Engineer: What surface does the binder cover on this target, a zinc ribbon family protein from Gammaproteobacteria?

Analyst: It covers a helical face rich in aromatic and aliphatic side chains, along with neighboring strands and loops. The structures and every change in binding come from prediction, not measurement.

Engineer: The target sequence is: MSDSDKKWTETYERFAEKTRSLFEASRDKTVHSLEEAMEGAREAFEKAGDLTQEESRQFRDYLKRDLNETGKDFDRWSQWVREHATTSRVSAGFLELASHFARGGQELMEKLSTWANSTGVYHTGEMAAPGVFHCRNCDEEIHFKSAGHIPPCPKCHKTEYRRVG

The starting binder, our first template, is: SEEELIRDLDELLRLVERGASEEEIREKIMEILRKHGISSPFGLVLSILRLIAEYPDRAEEFKKLIDKIAYMYPIIDIIAEALQ

The predicted pose of the binder on its target:
């Protein structure tokens, strides 16, 4: 990884952390408050000279996509909860808590999807949060331990990926 | 297997409790993801939540892991706070 790539991945991680910090400080934990936190992070990084206006807009869009795509794992988990709520030996108290999260989480994921307004496609050169990705052309798998730049596919050299989880 | 996952999580918990570096903890997390076919750190948090449902006597220990992972991965913390 070049020094330039290291600087960009570290900057994206710091941008995500600043967004998290501002969101933690908000009184309401809504998508509106998340939007405000993200705009605050953009402004801070622009004023500090860490990102140009165009770069901060790109990082915002990358973070929106990462939030939406990562949140999709919650849909799979909430399906597991619903399937086991009727047939498993988990405690009644946990079942009520899990059912509450499953319903509230679906509403959140719908709002997040609308807010992100993303195709979910990752292109070579873009930033992505840690996870596992498949090439959309040949299904070759890549993964990131920390934030990273999306490379050309190592097998077919095409430039588009989907996050698989 | 679930038994292997619990053993690996116990190893991760020991790293967290002794104050291992974030780099060392990230490396162990990635090892767990690969070994158990878990696609992301958020997927690992969700797997731990399932284990809490099955082993409620381990909930406090497993919650320590969830809290540490959420601290290290800002996207996870954002999603978790929005779910509250």
């Amino acid at each position: 990884m070049s020094d330039s790539d290291k600087k960009w991945t570290e900057t994206y991680e710091r941008f995500a952390e600043k967004t998290r910090s501002l969101f933690e400080a908000s009184r309401d934990k809504t998508v509106h408050s998340l939007e405000e936190a993200m705009e605050g992070a953009r402004e801070a990084f622009e004023k500090a000279g860490d990102l140009t206006q165009e770069e901060s807009r790109q990082f915002r869009d990358y973070l929106k996509r990462d939030l939406n795509e990562t949140g999709k794992d919650f849909d799979r988990w909430s399906q597991w909860v619903r399937e086991h709520a009727t047939t498993s030996r988990v405690s009644a108290g946990f079942l009520e808590l899990a059912s509450h999260f499953a319903r509230g989480g679906q509403e959140l994921m719908e709002k997040l999807s609308t807010w992100a307004n993303s195709t979910g496609v990752y292109h070579t050169g873009e930033m992505a949060a840690p996870g596992v990705f498949h090439c959309r052309n040949c299904d070759e798998e890549i993964h990131f331990k920390s934030a990273g730049h999306i490379p050309p596919c190592p097998k077919c050299h095409k430039t588009e990926y989907r996050r698989v989880g | 297997s679930e038994e292997e996952l619990i053993r690996d999580l116990d190893e991760l918990l020991r790293l967290v409790e002794r104050g291992a570096s974030e780099e060392e903890i990230r490396e162990k997390i990635m090892e767990i993801l690969r070994k158990h076919g878990i696609s992301s750190p958020f997927g690992l948090v969700l797997s731990i939540l399932r284990l809490i449902a099955e082993y409620p006597d381990r909930a406090e220990e497993f919650k320590k892991l969830i809290d540490k992972i959420a601290y290290m991965y800002p996207i996870i913390d954002i999603i978790a706070e929005a779910l509250q």

What does Arg50→Leu/Tyr73→Phe do to the binder?

Analyst: Arg50 lies against the target's Trp77 and Trp80, and Tyr73 against its Pro130. Predicted binding is greatly reduced, and no reliable pose emerges. Both mutations remove polar groups, but their effects can't be separated here.

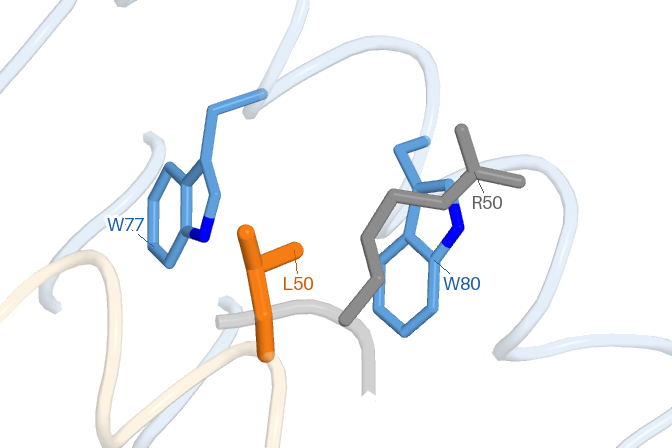
Arg50→Leu beside the target's Trp77 and Trp80, with the old side chain gray, the new one orange and target residues blue. Each close-up shows one of several predicted models, with close polar atoms joined by dashes; only those that persist from model to model count as bonds in the text.

Engineer: What about Glu54→Gln?

Analyst: Glu54, in the binder's third helix, only grazes the target's Trp80. The mutation leaves predicted binding sharply reduced and the binder's placement uncertain. So faint a contact doesn't explain that loss.

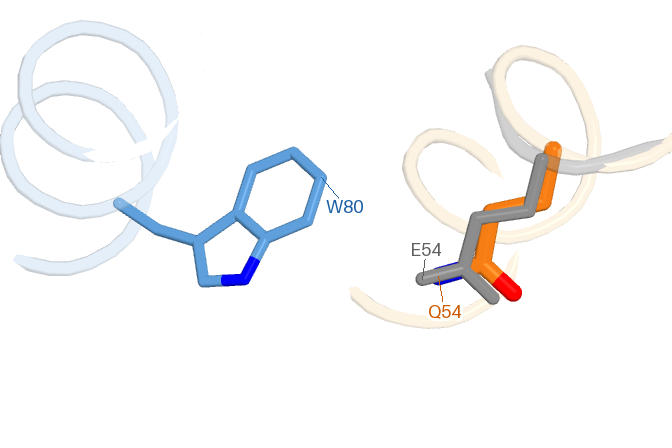
Glu54→Gln near the target's Trp80, overlaid on the template's pose.

Engineer: And Met30→Glu/Ile78→Val?

Analyst: Met30, in the second helix, rests on the target's Phe144 and Lys145. Ile78, in the fifth, nestles among its Arg20, Phe23, Leu34 and Leu67. Predicted binding is much reduced, with no dependable pose. Adding a charge at one packing site or trimming the other could be responsible.

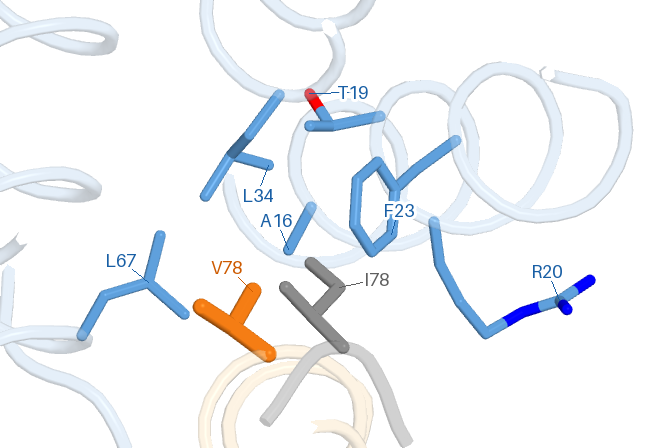
Ile78→Val near the target's Arg20, Phe23, Leu34 and Leu67, overlaid on the template's pose.

Engineer: How does Leu49→Pro/Ile78→Lys fare?

Analyst: Leu49 brushes the target's Trp77 and Phe94, while Ile78 occupies that largely hydrophobic pocket. The pair greatly reduces predicted binding, and the pose is unresolved. Proline may disrupt the third helix, and lysine may put a charge among nonpolar groups.

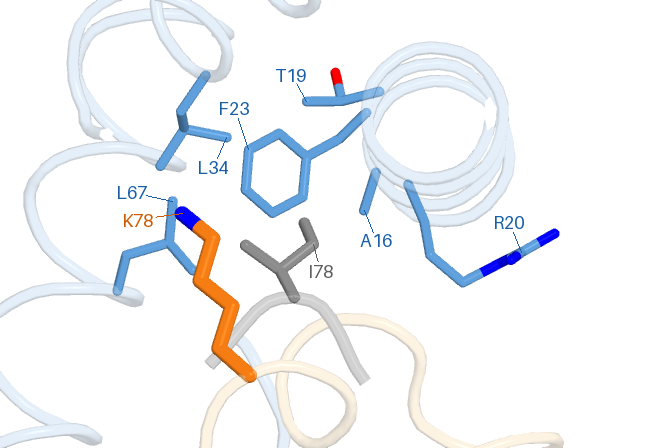
Leu49→Pro's partner mutation, Ile78→Lys, near the target's Phe23, Leu34 and Leu67, overlaid on the template's pose.

Engineer: What happens with Ser39→Gly/Ala53→Gly?

Analyst: Ser39, in a binder loop, forms a backbone hydrogen bond with the target's Val132 and touches its Val164 and Gly165. Ala53 meets the target's Phe94. Predicted binding is heavily reduced, without a trustworthy pose. Glycine can loosen a helix, making position 53 a suspect, though this design can't assign blame.

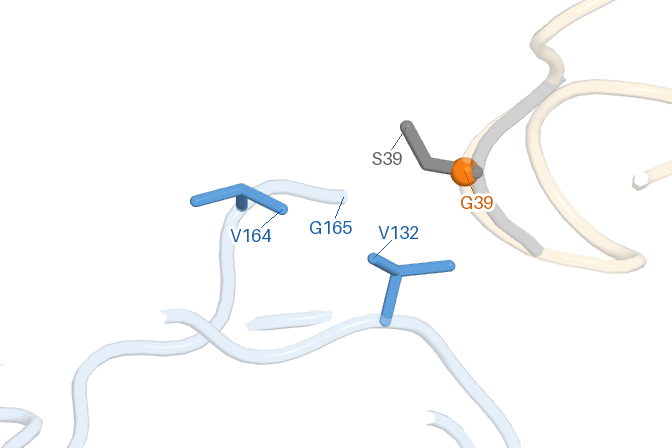
Ser39→Gly near the target's Val132, Val164 and Gly165, overlaid on the template's pose.

Engineer: And Ile78→Ala by itself?

Analyst: Ile78 reaches the target's Arg20, Phe23, Leu34 and Leu67. With alanine there, predicted binding is greatly reduced and the binder can't be placed with confidence. A methyl group probably leaves too much of the pocket empty.

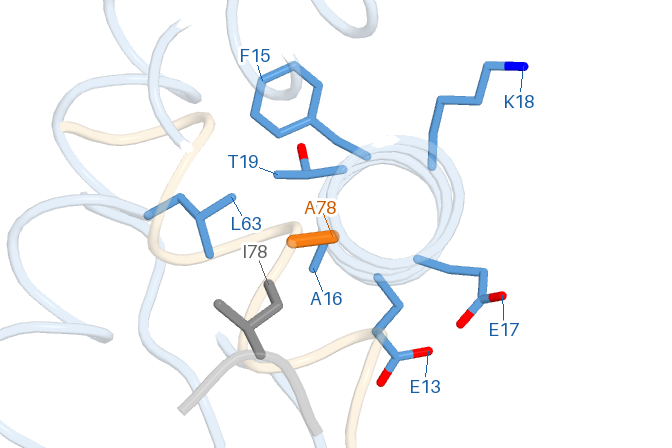
Ile78→Ala near the target's Ala16, Thr19 and Leu63, overlaid on the template's pose.

Engineer: What does Glu81→Leu do?

Analyst: Glu81, in the fifth helix, lies on the target's Phe23 and Glu24, close to the latter's negative charge. Predicted binding is greatly improved, and this becomes the template. Leucine keeps both neighbors, likely relieving repulsion while suiting the aromatic ring better. Elsewhere, the binder's Pro41 gains contact with the target's Pro130, and its Arg34 loses a hydrogen bond to the target's His143.

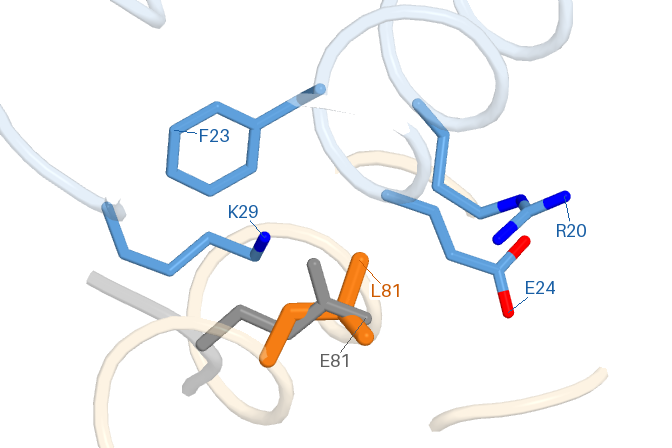
Glu81→Leu beside the target's Arg20, Phe23, Glu24 and Lys29.

Engineer: On that template, what about Tyr73→Arg/Leu81→Asp?

Analyst: Tyr73 sits against the target's Pro130, and Leu81 against its Phe23 and Glu24. Here predicted binding is sharply reduced, and no credible pose is found. Aspartate plausibly restores the repulsion, but losing the tyrosine ring may matter too.

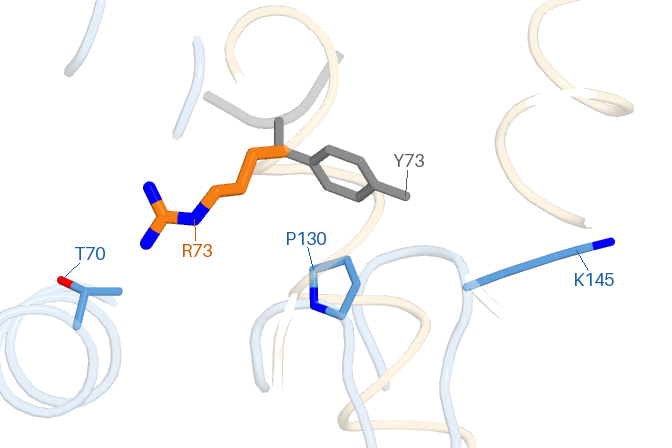
Tyr73→Arg near the target's Thr70, Pro130 and Lys145, overlaid on the template's pose.

Engineer: And Leu81→Val?

Analyst: Leu81 covers the target's Phe23 and Glu24. Predicted binding is essentially unchanged, so the template keeps leucine. Valine retains those contacts and adds the target's Arg20 and Lys29, while the binder's Ile78 shifts from Phe23 and Leu34 toward Leu63. Being nonpolar seems to matter more at position 81 than exact shape.

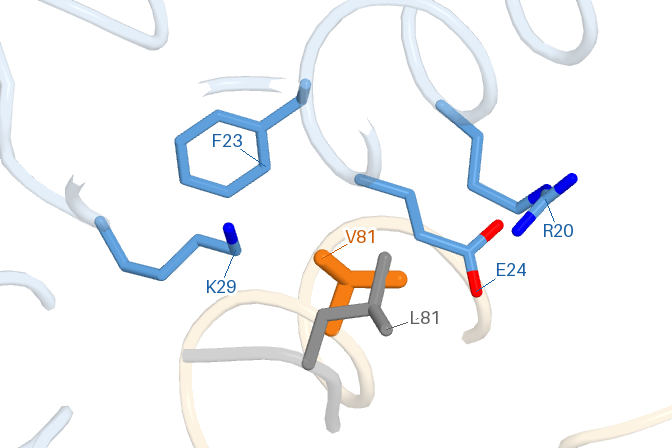
Leu81→Val beside the target's Arg20, Phe23, Glu24 and Lys29.

Engineer: How does Ser40→Ala/Leu46→Tyr turn out?

Analyst: Ser40, in the loop, lightly touches the target's Asp73, Pro130, Gly131 and Arg163. Leu46, in the third helix, packs against its Asp73, Phe74 and Trp77, with a backbone hydrogen bond to Trp77. Together the mutations leave predicted binding much reduced. Tyrosine keeps only the Trp77 packing, alanine makes glancing contacts, and the binder's Glu23 and Glu27 lose contacts with the target's Lys145. The larger ring may fit poorly, but its effect isn't isolated.

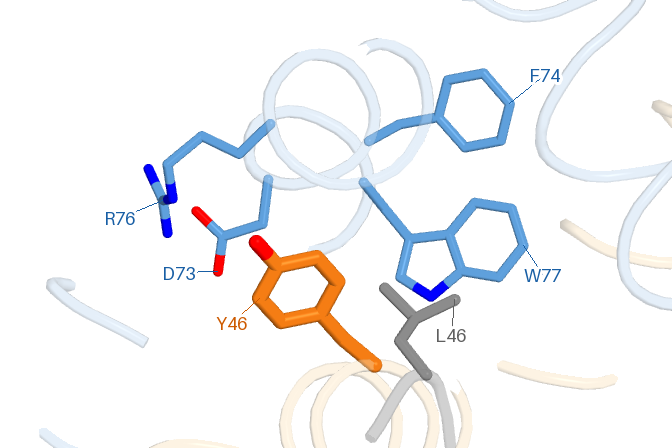
Leu46→Tyr beside the target's Asp73, Phe74, Arg76 and Trp77.

Engineer: What about Ser40→Ala alone?

Analyst: That removes the hydroxyl from a residue skimming the target's Asp73 and its neighbors. Predicted binding is again greatly reduced, so this mutation could account for the previous loss. Alanine just grazes the target's Asp73 and Gly165. These contacts explain little, but serine hydrogen-bonds to Asp73 in the starting design and may also steady the start of the third helix.

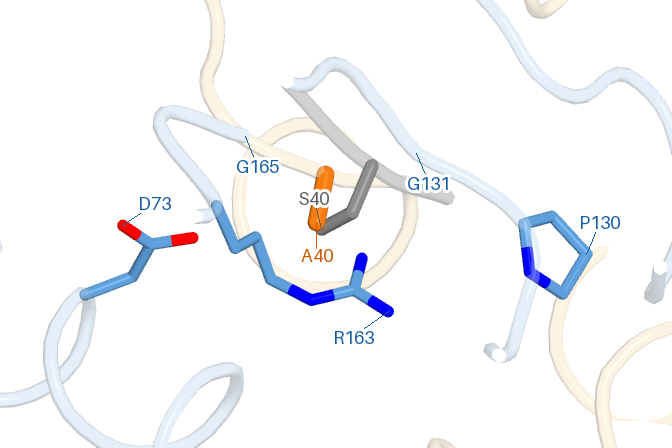
Ser40→Ala near the target's Asp73, Pro130, Gly131, Arg163 and Gly165.

Engineer: And Arg50→Leu alone?

Analyst: Arg50 lies along the target's Trp77 and Trp80. The swap strongly reduces predicted binding. Leucine still touches both rings, but the binder's Ser39 loses its hydrogen bonds to the target's Val132 and Val164, and its Pro41 leaves Pro130. Hydrophobic contact at position 50 apparently isn't enough, though the reason for those distant losses is unclear.

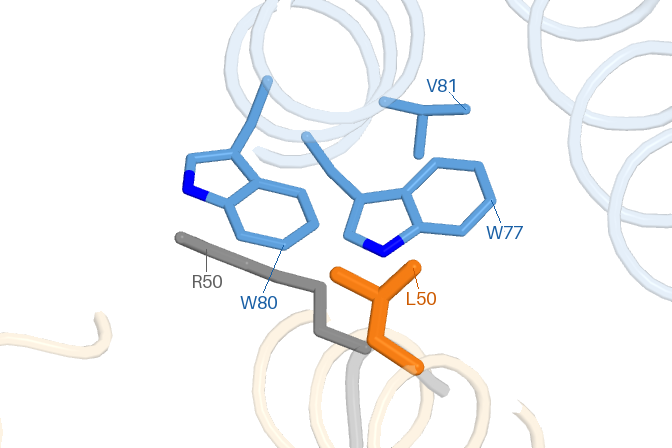
Arg50→Leu beside the target's Trp77, Trp80 and Val81.

Engineer: What does Arg50→Thr do?

Analyst: It puts a short side chain where arginine spans the same tryptophans. Predicted binding is improved, and the mutation joins the template. Threonine hydrogen-bonds to the target's Trp77 and packs against its Trp80. Arginine and threonine both offer a polar group that leucine lacks, which may be what this site prefers.

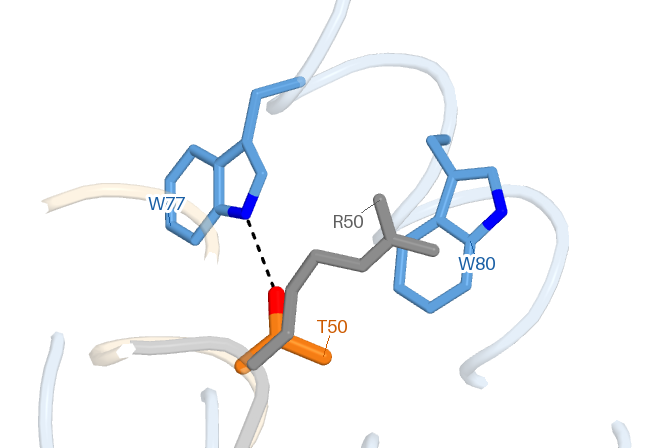
Arg50→Thr beside the target's Trp77 and Trp80.

Engineer: What about Glu27→Asp/Ser39→Gly?

Analyst: Glu27, in the second helix, forms a salt bridge with the target's Lys145. Ser39 hydrogen-bonds to the backbone of its Val132 and Val164, and also packs against Val164. This pair improves predicted binding, and both mutations enter the template. Aspartate keeps the salt bridge, and glycine keeps the Val132 bond while giving up Val164. The binder's Met30 now meets the target's Gly131, and its Ser40 packs against Arg163. The loop may settle better, but neither mutation can take sole credit. Glycine at 39 is evidently tolerated on this template, adding to the suspicion about Ala53→Gly.

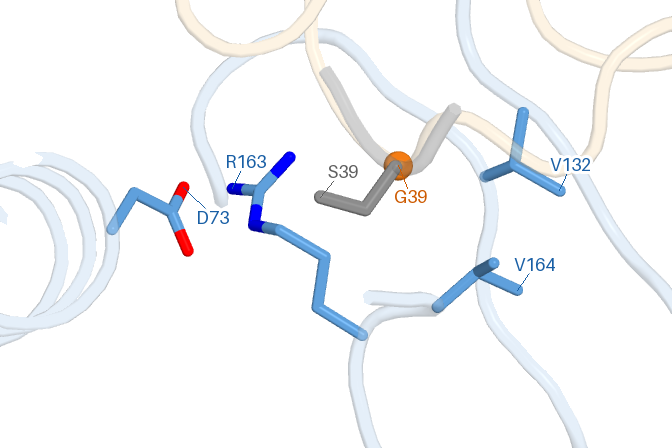
Ser39→Gly near the target's Asp73, Val132, Arg163 and Val164.

Engineer: And Ile78→Val by itself?

Analyst: Ile78 now contacts the target's Arg20, Phe23 and Leu34. Predicted binding is reduced, though less severely than with alanine on the starting template, and isoleucine stays. Valine reaches the same residues but, being one carbon smaller, probably fills the pocket less well.

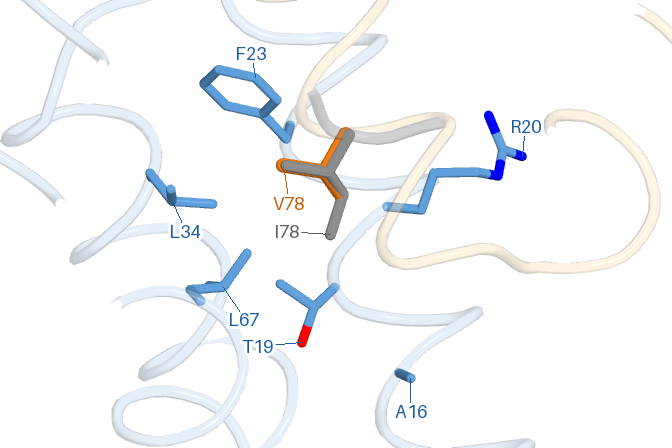
Ile78→Val beside the target's Arg20, Phe23, Leu34 and Leu67.

Engineer: Which design comes out best overall?

Analyst: The one carrying Glu27→Asp/Ser39→Gly/Arg50→Thr/Glu81→Leu. Its predicted binding is greatly improved over the start, and its interface is modelled with confidence. Its sequence is: SEEELIRDLDELLRLVERGASEEEIRDKIMEILRKHGIGSPFGLVLSILTLIAEYPDRAEEFKKLIDKIAYMYPIIDIIALALQ

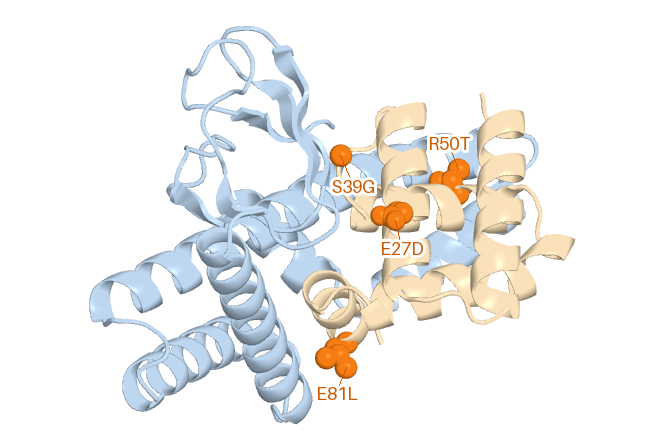
The final complex, with the target pale blue, the binder pale orange and side chains that differ from the start as orange spheres.

Engineer: So what does this target want from a binder?

Analyst: The predictions favor a nonpolar fifth helix against the target's Phe23, with isoleucine filling the pocket at binder position 78 and leucine or valine at 81. In the third helix, they favor threonine at 50 beside the target's tryptophans, with Phe42 and Leu46 lying on its Phe74. In the loop, they favor serine at 40 and retain a backbone bond from 39 to the target's Val132. Acidic binder residues at 23 and 27 pair with the target's Lys145, although their contribution isn't isolated.

The predictions argue against shrinking Ile78, placing an acid at 81 near the target's Glu24, or using alanine at 40, leucine at 50 or glutamine at 54. Proline or glycine within the third helix also looks risky, though that evidence comes only from paired mutations.